User: The target is PqqD, the pyrroloquinoline quinone biosynthesis peptide chaperone from Deinococcus: MSLHLYRGARLRYDRTREQHVLLRAEEVTELNATAFEILSLCDGRSDAAVVAELLTRYPQADPAELAADVAEFLAEAQASQWIQRTEGTP

The starting binder is a nanobody: QVQLQESGGGLVQPGGSLRLSCAASGTIHIFTEMGWYRQAPGKERELVASIIGRSIAYYAESVEGRFTISRDNVKNTLYLQMNSLKPEDTAMYYCRDMDTGSWGQGTQVTVSS

Structure prediction before any mutation:
Amino acid sequence: MSLHLYRGARLRYDRTREQHVLLRAEEVTELNATAFEILSLCDGRSDAAVVAELLTRYPQADPAELAADVAEFLAEAQASQWIQRTEGTP
Amino acid sequence: QVQLQESGGGLVQPGGSLRLSCAASGTIHIFTEMGWYRQAPGKERELVASIIGRSIAYYAESVEGRFTISRDNVKNTLYLQMNSLKPEDTAMYYCRDMDTGSWGQGTQVTVSS
């Protein structure tokens, strides 16, 4: 399964607000730094690859707790149409 | 619309322990940054500890090794376990949702011999 931003969604940094945002369907959603960071990693990589990268960036984090947090975030992001998943077919 | 309510403060002798709780009403996002701040009389409010999700914690140097922040997403509750308490830890302690800026009402911790 490969992670991507939902069709037409874009990540931006809003310089006026000094805030990261997700742009989708003419809606602007403010993102905290961690949400932006995870969504930025949804570039075609797998869920496991997202967790592996975050463990490199946050060596103090417990691996099982970080993986669970990331899994819950990605499930919510998919339900909100911030991301989509693609299955690999040969 | 998160409302925050702290509890668990009290009077304790030096070297003692307390556990603070912060109950949140409403929905808190899984990667919301939550924090504990404290304010001693005549001083500015300062960050004591913060946590992102359940897994990424940060501590002020003055409390590292003695305090532990944690979060229970099922109970929607933030905790601060305070061990090896010192008189310098005496303050009003506040819970904060750091993404929205919302504050709790505070709970008093007094460390006195």
């Amino acid at each position: 399964m490969s992670l991507h931003l939902y069709r037409g969604a874009r990540l931006r940094y809003d310089r006026t607000r000094e805030q990261h945002v997700l742009l989708r369907a003419e809606e602007v959603t403010e993102l905290n730094a961690t949400a932006f960071e995870i969504l930025s990693l949804c570039d075609g990589r797998s869920d496991a690859a997202v967790v592996a990268e975050l463990l490199t960036r946050y060596p103090q984090a417990d691996p099982a707790e970080l993986a669970a947090d990331v899994a819950e975030f990605l499930a919510e992001a998919q339900a909100s149409q911030w991301i989509q998943r693609t299955e690999g077919t040969p | 619309q998160v409302q925050l309510q702290e509890s668990g403060g009290g009077l304790v002798q030096p070297g003692g322990s307390l556990r603070l709780s912060c109950a949140a009403s409403g929905t808190i996002h899984i990667f919301t940054e939550m924090g504990w701040y404290r304010q001693a009389p005549g001083k500015e409010r300062e960050l004591v500890a913060s946590i992102i999700g359940r897994s990424i914690a940060y501590y002020a140097e003055s409390v590292e090794g003695r305090f532990t922040i944690s979060r229970d997403n099922v109970k929607n509750t933030l905790y601060l376990q305070m061990n090896s308490l010192k008189p310098e830890d005496t303050a009003m302690y506040y819970c904060r949702d750091m993404d929205t800026g919302s504050w709790g009402q505070g709970t008093q911790v007094t460390v006195s011999s």

Where does it sit, numbering each chain sequentially rather than by an antibody scheme?

Advisor: On a largely helical surface, where the target's T34, I38 and F73 offer nonpolar contact beside the acidic E65, D69 and E72. The binder meets it with I30 and F31 in CDR1 and with I52, R54, S55 and I56 in CDR2, while D99 in CDR3 reaches the target's loop residue N32. All structures and binding changes here are computed predictions, unconfirmed by measurement. Each variant is compared with the template, meaning the best design so far.

User: True or false: the F31M/R54G variant binds less tightly than the starting design.

Advisor: True, it is predicted to bind far less tightly. The binder's F31 lies against the target's T34, I38, D69, V70 and F73, and R54 forms salt bridges with D69 and E72. The variant gives up both the ring and the charge and cannot be placed reliably, so neither substitution can be singled out.

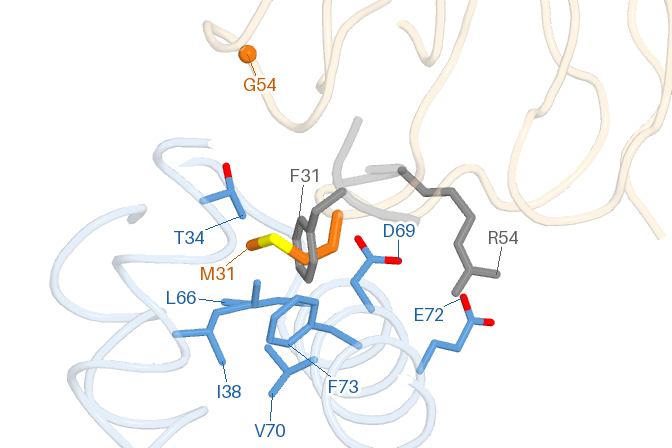
F31M/R54G, with old side chains in gray, new ones in orange and target residues, including T34, D69, E72 and F73, in blue. Dashes in these pictures mark polar contacts in a single prediction; some don't hold up in repeat predictions, and the text doesn't count them.

User: Say whether I30T/A57K raises binding.

Advisor: It does in the prediction, and this becomes the template. T30 keeps I30's contact with the target's D69 and E72 and adds a hydrogen bond to E76. In CDR2, where A57 has no lasting contact, K57 just grazes the target's E65. A hydroxyl and a positive charge both plausibly suit this acidic surface, and either could account for the gain.

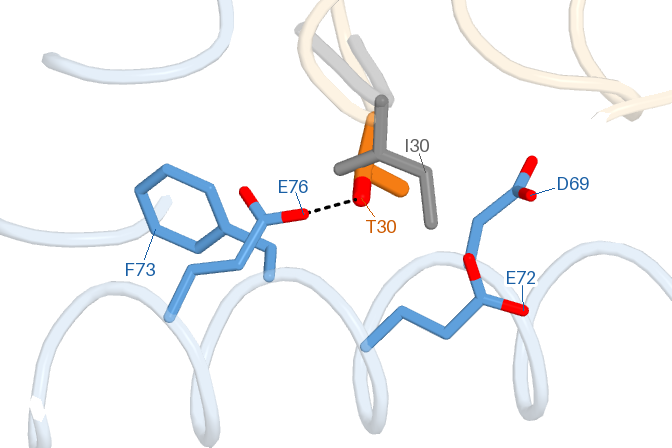
I30T beside the target's D69, E72, F73 and E76.

User: Before I order D99R, does it hurt binding?

Advisor: Yes, predicted binding suffers badly. The binder's D99 rests against the target's N32 and hydrogen-bonds to it, whereas the arginine variant has no dependable bound structure. This spot seems to prefer a short hydrogen-bond acceptor to a long cation, despite the acids elsewhere in the site.

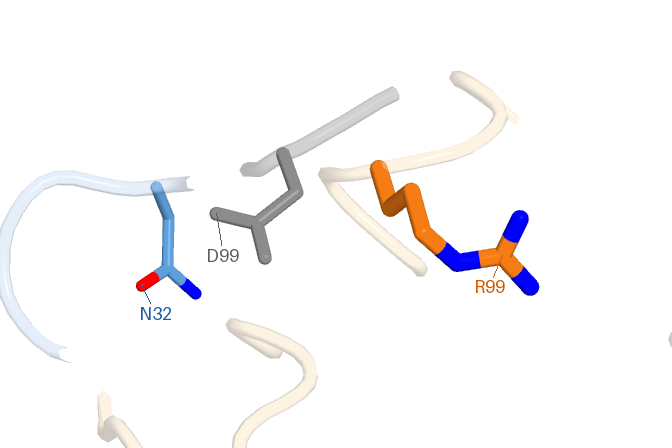
D99R with the target's N32.

User: Is the T30N/R54A variant a stronger binder?

Advisor: No, it is modelled as much weaker. N30 still touches the target's E72 but loses T30's contact with D69 and hydrogen bond to E76. A54 keeps the backbone hydrogen bond to the target's D69, but a methyl group cannot replace arginine's salt bridges. Both losses may contribute.

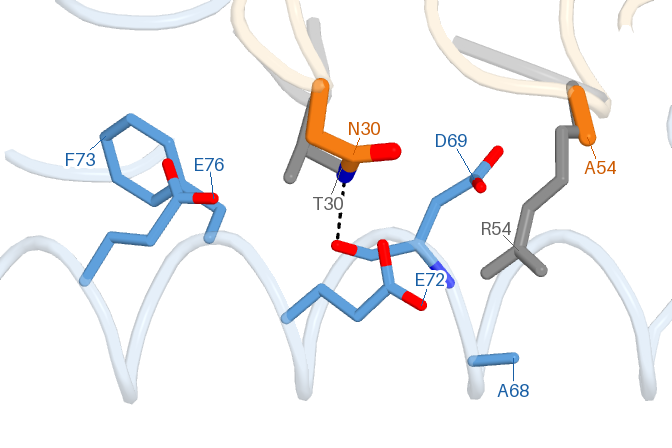
T30N/R54A near the target's D69, E72 and E76.

User: Will F31L let the binder engage the target more strongly?

Advisor: Yes, more strongly by prediction, and L31 joins the template. It keeps the backbone hydrogen bond to the target's N32 and the packing against T34, I38 and F73, while exchanging D69 and V70 for A35. The smaller aliphatic side chain may settle into this patch more comfortably than a rigid ring.

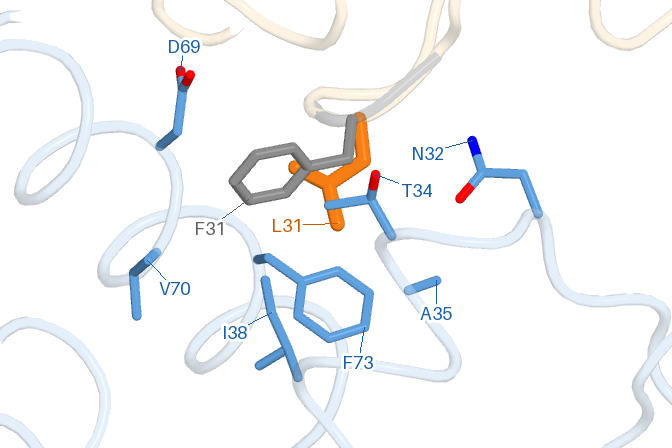
F31L among the target's N32, T34, A35, I38 and F73.

User: Is Y58D on the binder an upgrade?

Advisor: No, more of a sidegrade in predicted binding, so the template keeps its tyrosine. Neither residue at this CDR2 position stays in contact with the target, which probably explains the indifference.

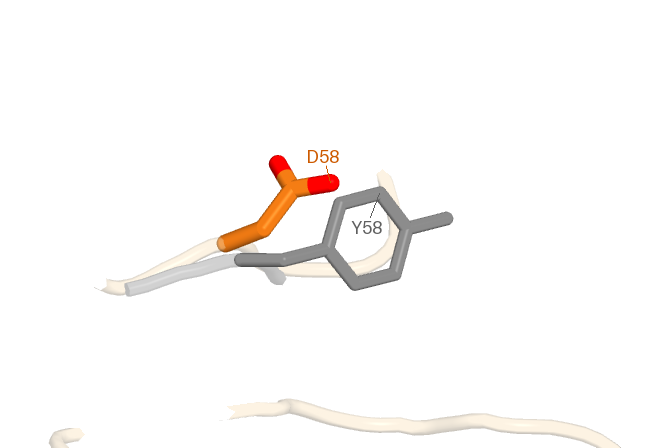
The binder's Y58D, with no target residue close enough to draw.

User: True or false: the I52L variant binds less tightly than the template.

Advisor: True, and the computed drop is large. Either residue touches the target's T34, but with L52 the binder's L31 loses contact with the target's A35 and I38. Moving the side chain's branch point apparently disturbs how CDR1 packs, so even an isomer can be costly.

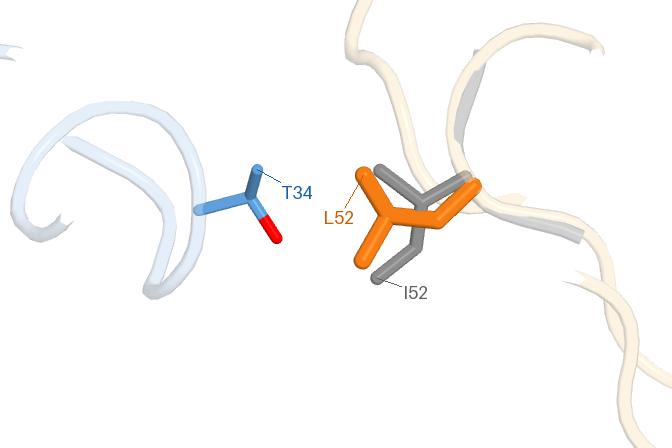
I52L next to the target's T34.

User: Say whether S55K/I56W raises binding.

Advisor: It doesn't; it sharply lowers predicted binding. The binder's S55 nestles against the target's E65 and L66 and hydrogen-bonds to D69, while I56 leans on the target's Y58 and L66. No convincing arrangement emerges for the variant. Both replacements are bulkier, so crowding is plausible, as is the loss of serine's hydroxyl.

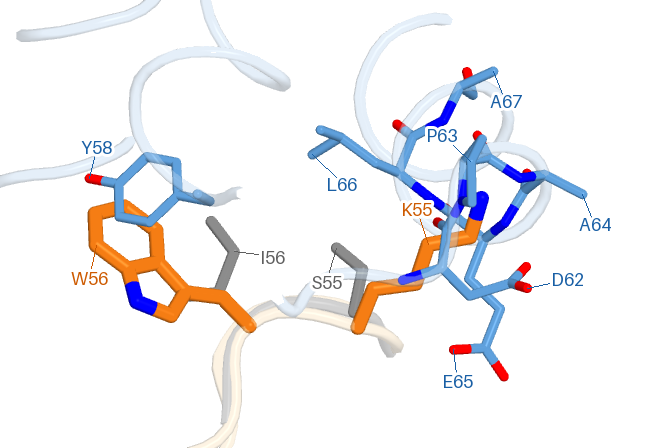
S55K/I56W laid onto the template's pose, near the target's Y58, D62, E65 and L66.

User: Before L31I/G53D goes on the order sheet, does it hurt binding?

Advisor: Yes, binding is expected to suffer greatly. In the template, L31 occupies the nonpolar patch and G53 only brushes the target's D69. The variant's placement is uncertain. An aspartate could repel D69 or strain a CDR2 turn that needs glycine, but isoleucine's different shape may also matter.

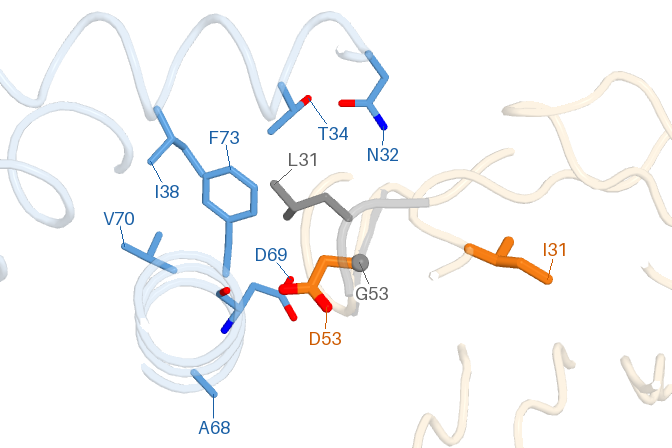
L31I/G53D overlaid on the template's pose, with the target's T34, I38, D69 and F73.

User: Is the L31T/K57D variant a stronger binder?

Advisor: No, it is predicted to be far weaker, with no trustworthy binding geometry. In the current template, K57 forms a salt bridge with the target's E65, and aspartate would put like charges together. Threonine also offers the patch less nonpolar surface than L31. Either could be responsible.

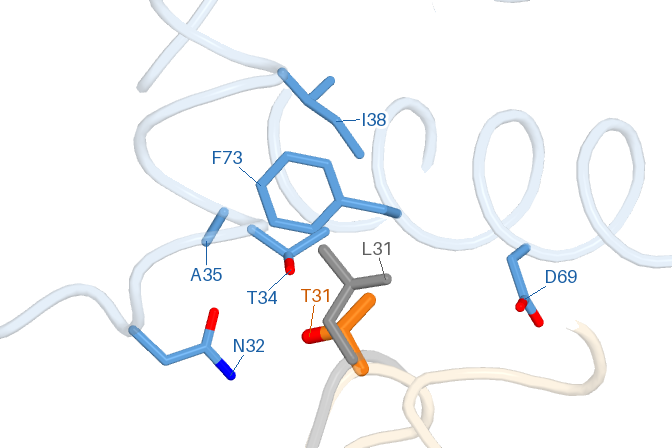
L31T laid onto the template's pose, beside the target's T34, A35, I38 and F73.

User: Will L31Y/G53D let the binder engage the target more strongly?

Advisor: No, far less strongly in the prediction, and its contacts cannot be assigned reliably. Tyrosine brings a large ring and a hydroxyl to L31's patch, and aspartate again replaces the glycine near the target's D69. Both G53D variants fare poorly, which casts suspicion on it, though neither isolates it.

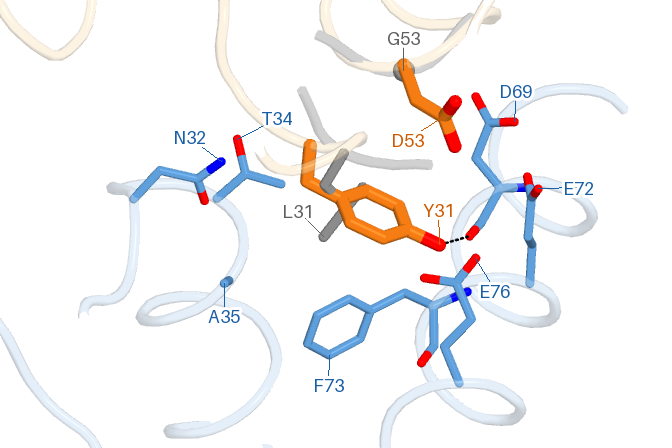
L31Y/G53D with the target's N32, T34, D69, F73 and E76.

User: Is H29G/M98E an upgrade?

Advisor: Yes, a predicted upgrade, and both substitutions enter the template. Neither position 29 in CDR1 nor 98 in CDR3 holds a contact with the target, before or after. The binder's T30 does gain packing against the target's F73, perhaps through a shift in loop shape, but the contacts don't reveal which substitution helps.

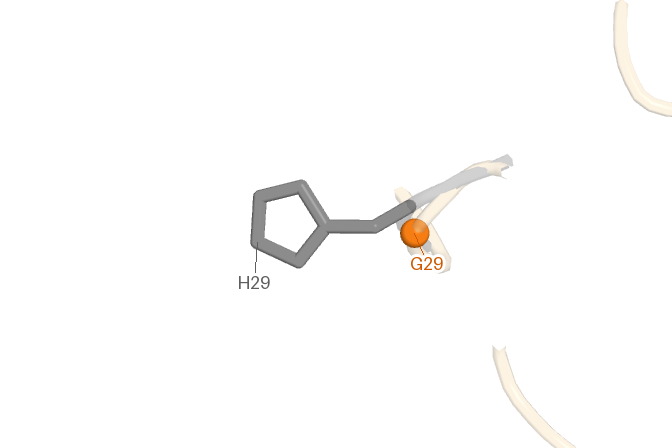
H29G, with no target residue near enough to show.

User: True or false: the T30S/I52M variant binds less tightly than the template.

Advisor: True, much less tightly as modelled. S30 keeps the hydrogen bond to the target's E76 and contact with E72, but loses D69 and F73. M52 only skims the target's T34 and D69, and the binder's I56 comes away from the target's L66. The beta-branched T30 and I52 may provide packing that their replacements cannot, though their separate shares are unknown.

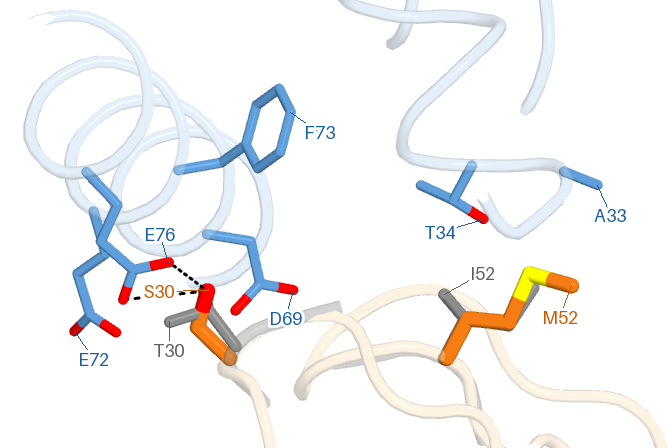
T30S/I52M near the target's T34, D69, E72, F73 and E76.

User: Say whether L31F/R54G raises binding.

Advisor: It doesn't; computed binding falls steeply, leaving no well-defined complex. Phenylalanine at 31 does fit the nonpolar patch in the starting design, so R54G is the likelier main cause. It removes the charge that pairs with the target's D69 and E72 and may loosen CDR2.

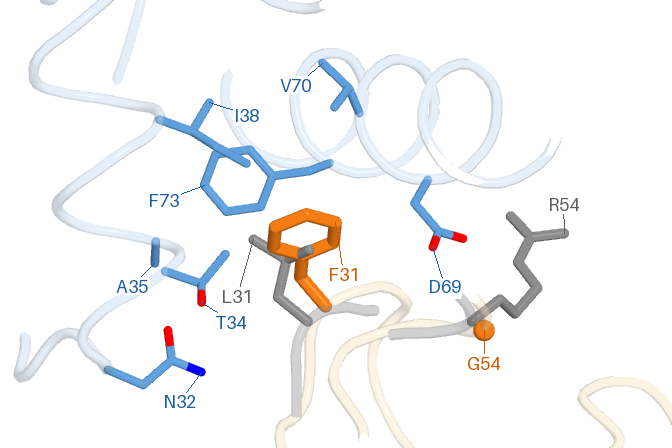
L31F/R54G among the target's T34, I38, D69 and F73.

User: Before I order L31S/R54L, tell me: does it hurt binding?

Advisor: Yes, predicted binding suffers severely, and the variant has no clear position on the target. Serine is small and polar where L31 covers nonpolar surface, and leucine is nonpolar where R54 pairs with acids. Each looks mismatched to its surroundings.

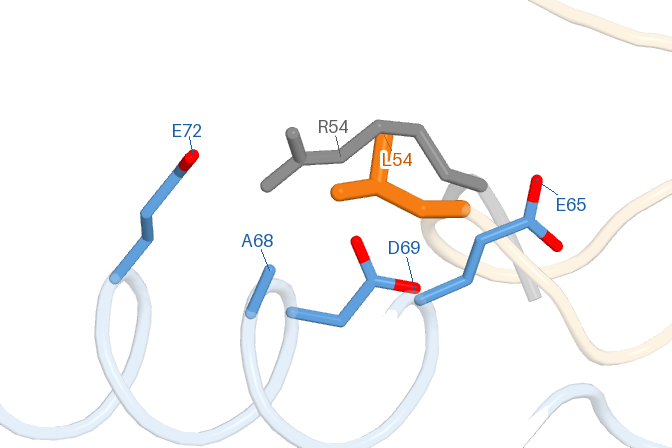
R54L overlaid on the template's pose, with the target's E65, A68, D69 and E72.

User: Is the K57N variant a stronger binder?

Advisor: No, it is expected to be weaker. K57's salt bridge to the target's E65 disappears, and the shorter, neutral asparagine finds no lasting partner. As the only substitution here, it suggests that lysine's charge and reach contribute.

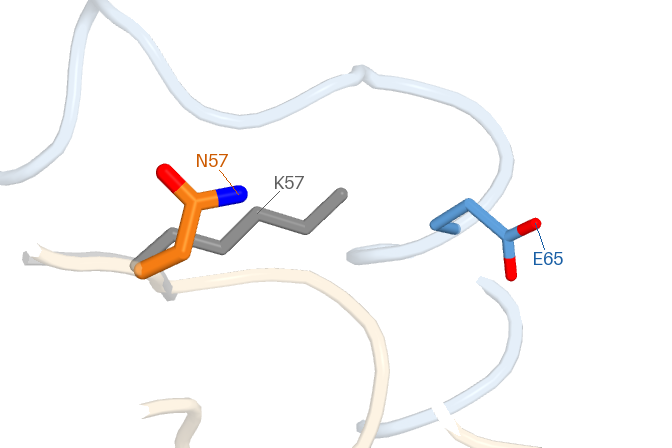
K57N beside the target's E65.

User: Will R54K/K57R let the binder engage the target more strongly?

Advisor: No, much less strongly, according to the prediction. Yet K54 retains the backbone hydrogen bond to the target's D69 and the salt bridges with D69 and E72, and R57 still pairs with E65. The contacts don't explain the loss, but keeping the charges is evidently not enough.

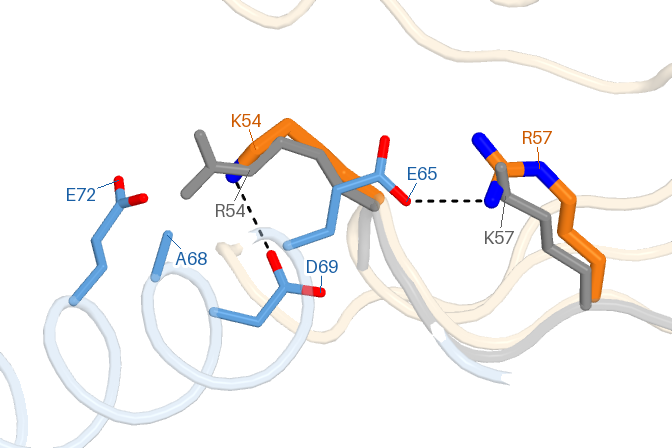
R54K/K57R with the target's E65, A68, D69 and E72.

User: Is L31V an upgrade?

Advisor: No, a predicted sidegrade, so L31 stays. V31 keeps the backbone hydrogen bond to the target's N32 and the packing against T34, A35 and F73, but no longer reaches I38. That contact seems dispensable when an aliphatic side chain covers the rest.

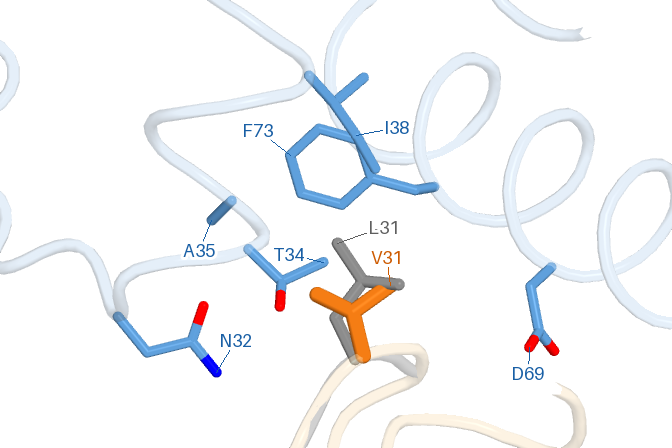
L31V among the target's N32, T34, A35, I38 and F73.

User: Which design is best overall?

Advisor: The one carrying H29G/I30T/F31L/A57K/M98E, predicted to bind far better than the start: QVQLQESGGGLVQPGGSLRLSCAASGTIGTLTEMGWYRQAPGKERELVASIIGRSIKYYAESVEGRFTISRDNVKNTLYLQMNSLKPEDTAMYYCRDEDTGSWGQGTQVTVSS

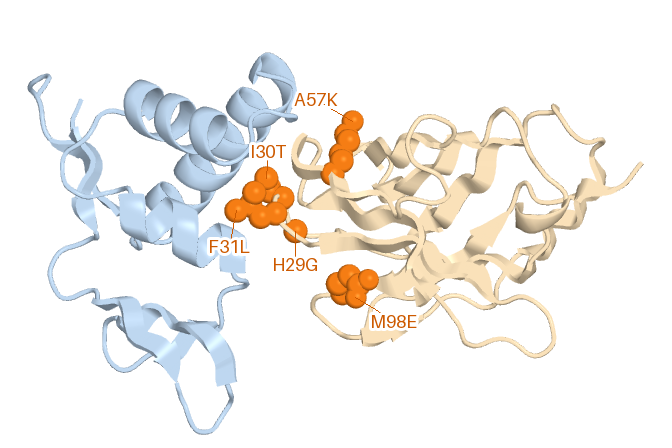
The whole final complex, with the target in pale blue, the binder in pale orange and side chains that differ from the start as orange spheres.

User: What does this target want from a binder?

Advisor: The predictions favor compact nonpolar packing beside well-placed partners for the target's acids. Binder position 31 suits leucine, or about equally valine, against the target's T34, A35 and F73, with isoleucine at 52 apparently supporting that fit. Along the acidic helix, they favor threonine at 30 to hydrogen-bond with E76, arginine at 54 to pair with D69 and E72, serine at 55 to hydrogen-bond with D69, and lysine at 57 to pair with E65. The binder's I56 against the target's Y58 and L66, and its D99 against the target's N32, complete the interface. H29G/M98E helps as a pair without steady contact of its own.

The clearest things to avoid, each seen alone, are leucine at 52, arginine at 99 and asparagine at 57. Combined substitutions also argue, less specifically, against replacing R54, putting a polar residue at 31, enlarging 55 and 56, or placing an acid at 53 or 57, opposite the target's own acids.